The starting design is a 64-residue minibinder that lays two helices and an extended tail against its target, protein Cmaq_0360 from Caldivirga maquilingensis.

Target sequence: MFKPYNLEQGKFLVRLARRAVEEFIRSKRIIKPPEDTPSRLLEDNYGVFTTIETIREDGSTELRGCIGFPRGNVNTVKATINSALAAAFDDPRFAPLDVNELESVIFEVSVLSPLEEAKFNSPKELVNLVKVGVHGLVIERGMYSGLLLPQVPVEYCWDTVMFLDEACEKAYLRPECWAEKGTRVYTYEAQIFREKGPRGDVYERDLIEELKKCHLDEA

Starting binder: RRLTKEEYERIFAERVLKMAALFIEEQIKRGADPEEVIEEALDGADWLLDGMFSSNGANDVVVQ

The binder's first helix rests Met19 and Leu22 on target Phe24, while its second sets Trp47 and Leu48 against target Ile81 and Leu85, respectively. In the tail, Val62 and Gln64 pair backbone to backbone with a target strand at Gly68 and Cys66. All structures and binding changes here are computed predictions, not laboratory observations.

Problem: Will changing methionine 19 to leucine, alanine 58 to tryptophan and glutamine 64 to valine make binding worse?

Solution: No, predicted binding is about equal. Leu19 keeps target Phe24 but loses Ile30 and Leu85, and binder Trp58 only grazes the surface. Val64 gives up the backbone pairing with target Cys66. New contacts from binder Arg1 and Arg2 may compensate. The starting design remains the baseline, the best so far on which each trial builds.

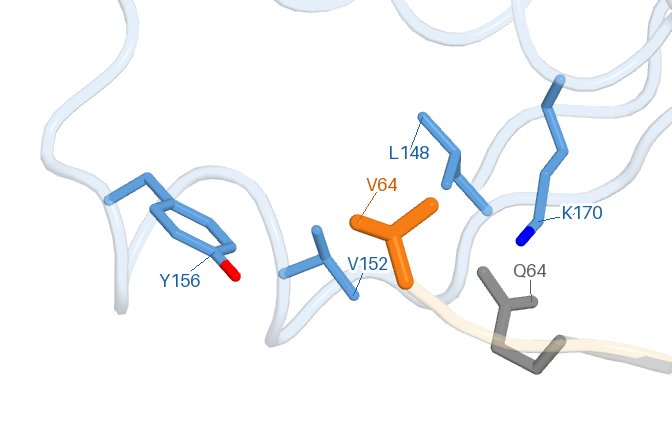
Glutamine 64 to valine, with the old side chain gray, the new one orange and target residues, including Leu148 and Lys170, blue. Only one of the repeated predictions is pictured each time, with dashes for its possible hydrogen bonds; the text counts only contacts that most of the models share.

Problem: How does binding respond to changing phenylalanine 12 to tyrosine, aspartate 50 to glycine and methionine 52 to glutamate?

Solution: Predicted binding erodes sharply. The model cannot place this variant reliably, so its contacts are unknown. Binder Met52 originally lies against target Phe69 and Val74, a greasy patch that may resist a charged side chain.

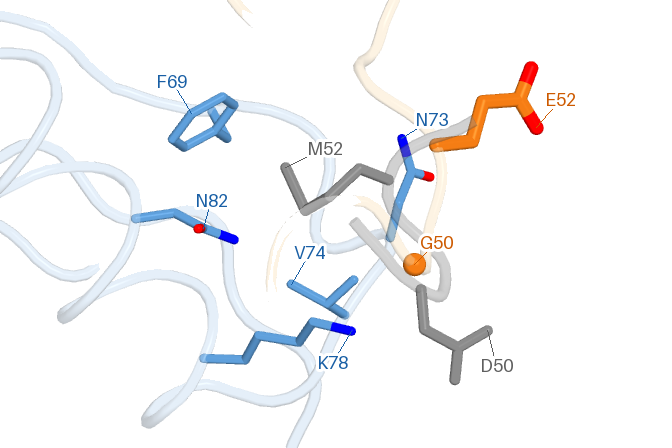
Methionine 52 to glutamate and aspartate 50 to glycine, with target Phe69, Val74 and Lys78.

Problem: What's the verdict on leucine 22 to alanine, methionine 52 to glutamate and serine 55 to aspartate?

Solution: Unfavourable, with far weaker predicted binding. The short Ala22 no longer reaches target Phe24, while binder Asp55 meets target Asn73. Glu52 hydrogen-bonds to target Asn82 but loses Val74. Glutamate at 52 is a suspect in both setbacks, though neither isolates it.

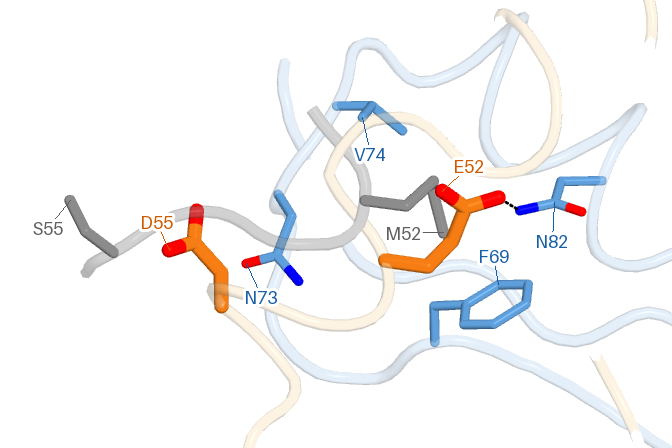
Methionine 52 to glutamate and serine 55 to aspartate, with target Phe69, Asn73, Val74 and Asn82.

Problem: Would changing arginine 1 to methionine and isoleucine 11 to arginine give better or worse binding than the baseline?

Solution: Better, the model predicts, and both changes carry forward. Neither old residue has a steady partner. Met1 now rests on target Pro92, a nonpolar ring that plausibly suits it, and its backbone hydrogen-bonds to target Tyr172. Binder Arg11 only brushes target Asp90, although their opposite charges may help.

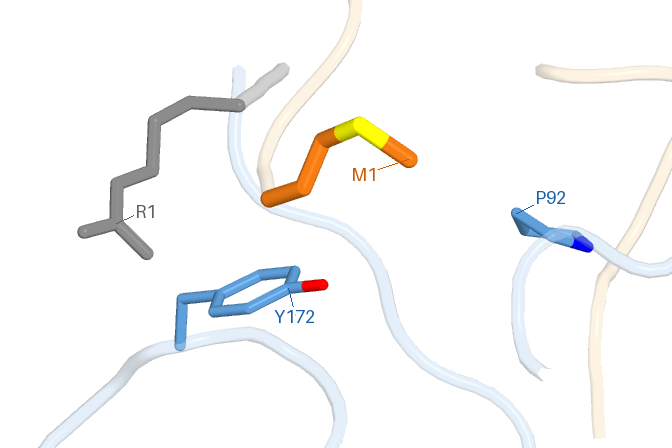
Arginine 1 to methionine, with target Pro92 and Tyr172.

Problem: How does changing phenylalanine 12 to threonine, arginine 30 to tryptophan and methionine 52 to tyrosine alter recognition of the target?

Solution: Predicted recognition is about the same, so the baseline stays. The binder shifts, and Thr12 and Trp30 in its first helix lose steady contact. Tyr52 keeps target Phe69, gains Ala86 and hydrogen-bonds to the Asn82 backbone, perhaps offsetting those losses.

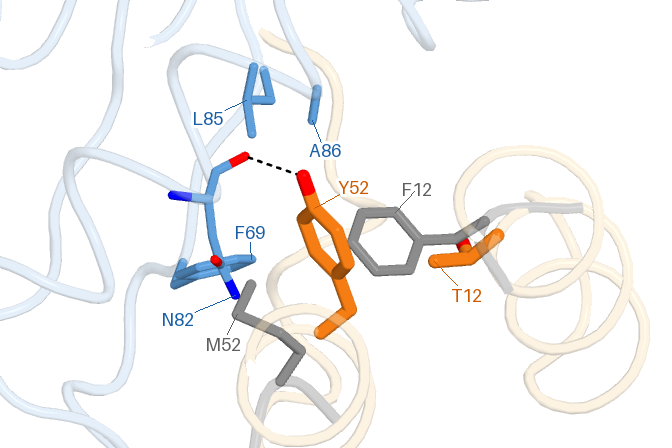
Methionine 52 to tyrosine and phenylalanine 12 to threonine, with target Phe69, Asn82 and Ala86.

Problem: Is a variant with methionine 1 to asparagine and phenylalanine 12 to tyrosine going to bind worse?

Solution: No, it is expected to bind about equally, and is set aside. Asn1 lets go of target Pro92. Tyr12 keeps an aromatic ring on target Phe69 and adds hydrogen bonding to Asn82, so loss and gain may cancel.

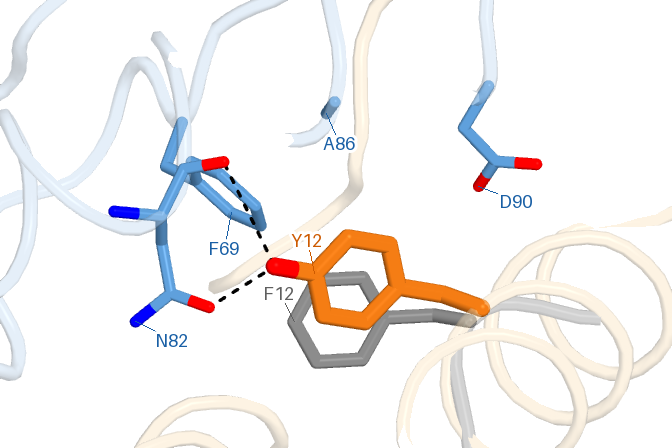
Phenylalanine 12 to tyrosine, with target Phe69, Asn82 and Ala86.

Problem: What do methionine 1 to isoleucine, leucine 22 to glutamine and valine 63 to glutamine do to binding?

Solution: They leave predicted binding roughly as is, and the baseline stands. Ile1 merely skims target Tyr172. Gln22 retains target Lys28, and binder Gln63 keeps target Ile67 and Pro92 while reaching Arg93. Both sites seem to accept an uncharged polar side chain.

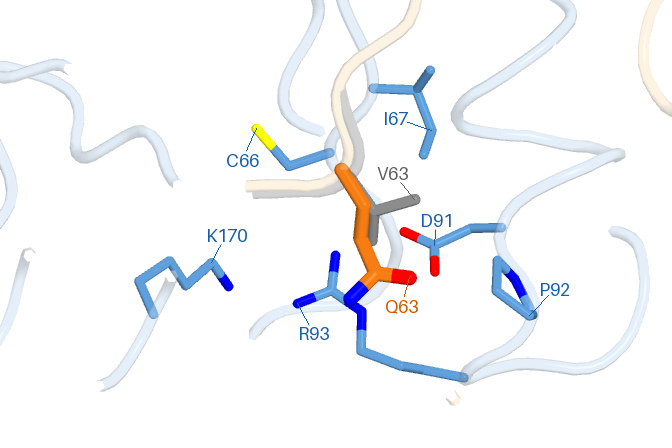
Valine 63 to glutamine, with target Ile67, Pro92 and Arg93.

Problem: What's the verdict on methionine 52 to leucine and alanine 58 to proline?

Solution: Neutral. Computed binding hardly moves, so neither is kept. Leu52 covers target Phe69 and Val74 much as methionine does, as befits another nonpolar residue. Further along the loop, Pro58 adds target Glu140, while binder Met1 loses target Pro92.

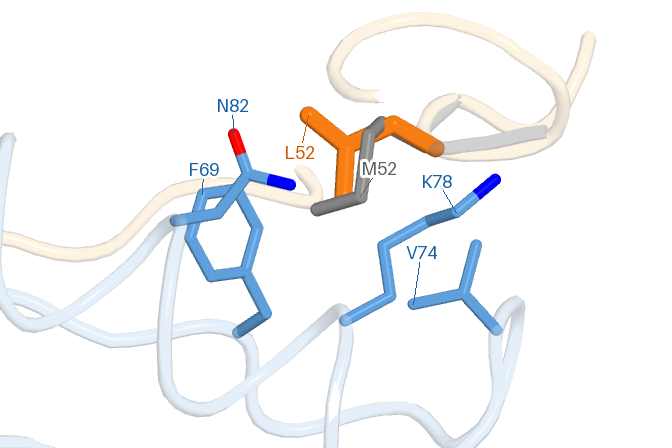
Methionine 52 to leucine, with target Phe69, Val74 and Asn82.

Problem: Would a variant with phenylalanine 12 to threonine and glutamine 64 to phenylalanine bind better or worse than the baseline?

Solution: Worse, by prediction, so both are dropped. The small Thr12 scarcely reaches target Phe69. Binder Phe64 moves onto target Ile67, Pro92 and Arg93, abandoning hydrogen bonds to Cys66 and Leu149. Its bulky ring may not fit where glutamine sits, though either change could be responsible.

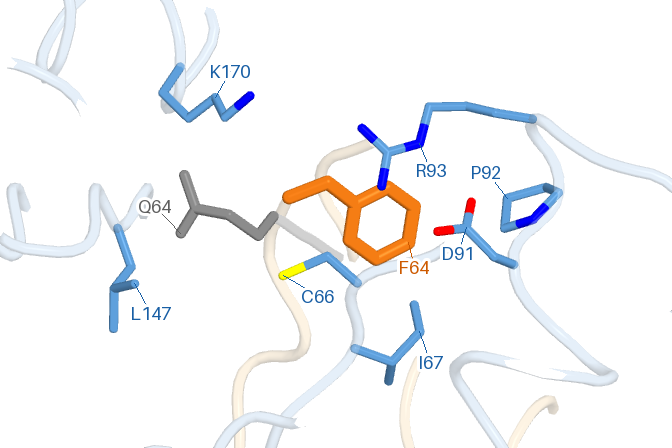
Glutamine 64 to phenylalanine, with target Cys66, Ile67, Pro92 and Arg93.

Problem: How does changing arginine 15 to methionine, glycine 44 to asparagine and methionine 52 to leucine alter recognition?

Solution: Predicted recognition improves, and this variant becomes the baseline. Met15 gains the ring of target Phe89, and binder Arg11 takes over the salt bridge to target Asp90. On the second helix, Asn44 reaches further than glycine can, leaning on target Ile30 and hydrogen-bonding to Lys32. Leu52 repeats its contacts from the earlier neutral trial, which suggests, without proving, that the gain lies in the helices.

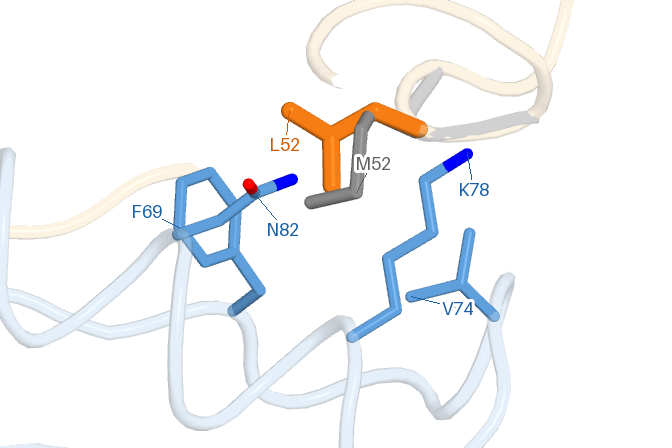
Methionine 52 to leucine, with target Phe69, Val74, Lys78 and Asn82.

Problem: Will changing glutamine 27 to asparagine and valine 63 to isoleucine make binding worse?

Solution: Yes, predicted binding is slightly worse, and the baseline holds. In the first helix, the shorter Asn27 loses hydrogen bonds to target Ser27 and Arg29. That may outweigh the closer fit of binder Ile63 against target Ile67, Pro92 and Arg93.

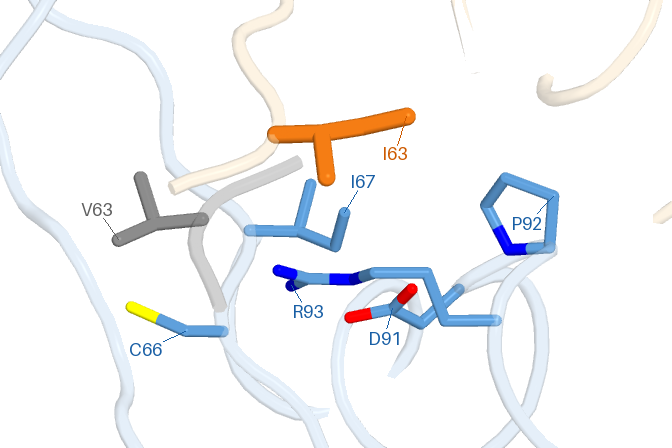
Valine 63 to isoleucine, with target Ile67, Pro92 and Arg93.

Problem: What do phenylalanine 23 to histidine and valine 61 to proline do to binding?

Solution: Modelled binding stays about level, so neither is kept. In the first helix, His23 still lies against target Lys28 and Arg29, and its polar ring adds a hydrogen bond to the Ile30 backbone. In the tail, Pro61 meets target Phe69. Binder Asn44, however, loses its hydrogen bond to target Lys32.

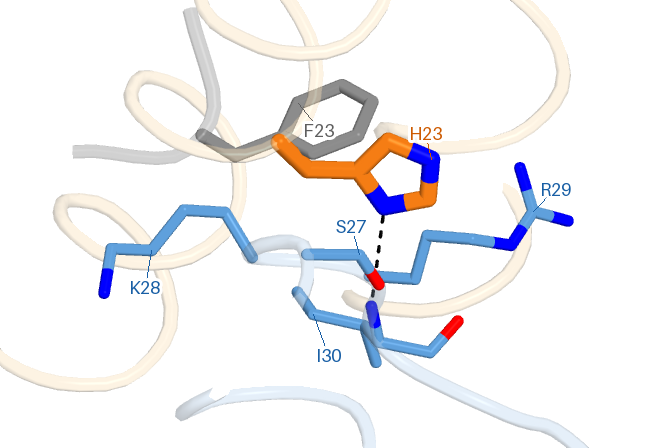
Phenylalanine 23 to histidine, with target Lys28, Arg29 and Ile30.

Problem: What's the verdict on phenylalanine 23 to histidine together with glycine 57 to threonine?

Solution: Mildly favourable: predicted binding improves slightly, and both carry forward. His23 again hydrogen-bonds to the backbone of target Ile30, while Thr57 in the binder's loop finds no lasting partner. The contacts don't explain why this pairing outdoes the previous one.

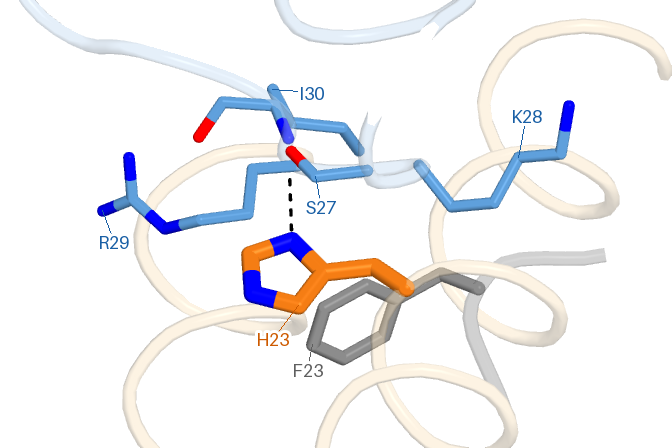
Phenylalanine 23 to histidine, with target Ser27, Lys28, Arg29 and Ile30.

Problem: Would changing alanine 32 to glycine and valine 61 to proline give better or worse binding than the baseline?

Solution: Neither; predicted binding is about the same, and the baseline stays. Binder loop position 32 has no stable target partner either way. Pro61 trades target Phe69 for Gly146, Leu147 and Lys170, perhaps making up for the lost pairing between binder Val62 and target Gly68.

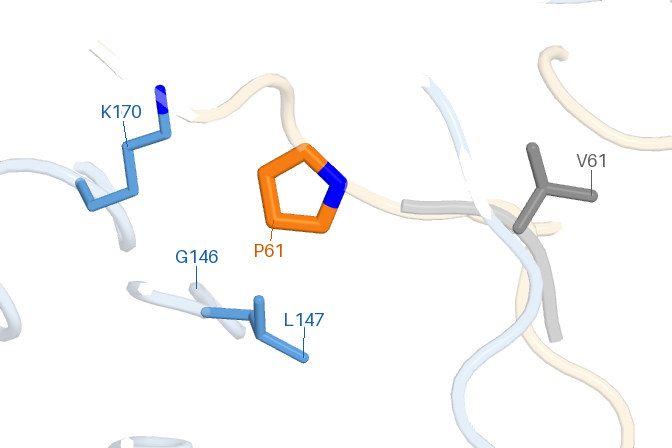
Valine 61 to proline, with target Gly146, Leu147 and Lys170.

The best design overall comes from the thirteenth trial and is predicted to bind far better than the start, with a confidently modelled interface. Its new residues are Met1, Arg11, Met15, His23, Asn44, Leu52 and Thr57.

Final binder: MRLTKEEYERRFAEMVLKMAALHIEEQIKRGADPEEVIEEALDNADWLLDGLFSSNTANDVVVQ

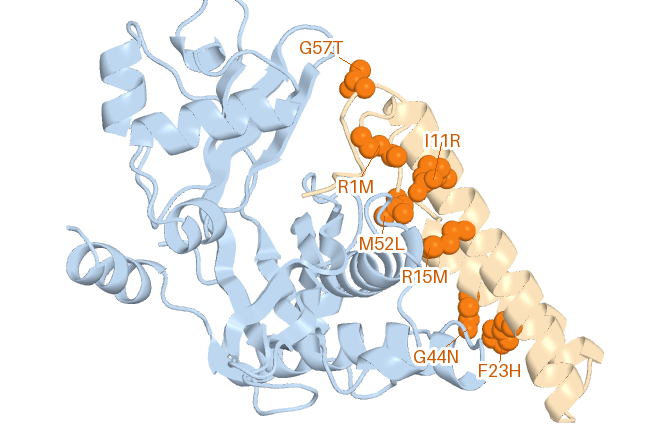
The final complex, with the target pale blue, the binder pale orange and side chains that differ from the start as orange spheres.

For this target, the predictions favour a nonpolar centre: binder Phe12 and leucine or methionine at 52 on target Phe69, and binder Met15 and Met19 around target Leu85. Binder Trp47 and Leu48, never varied, cover target Ile81. At the edges they favour polar partners, with binder Arg11 facing target Asp90, and binder His23, Gln27 and Asn44 hydrogen-bonding to the target backbone at Ser27 and Ile30. At the binder's ends, Met1 rests on target Pro92, while Val62 and Gln64 pair with the target strand.

The predictions argue against glutamate at 52 above all, against combining a small residue at 12 with a bulky ring at 64, and more weakly against shortening Gln27. Because every trial combines changes, each single-position preference remains an inference.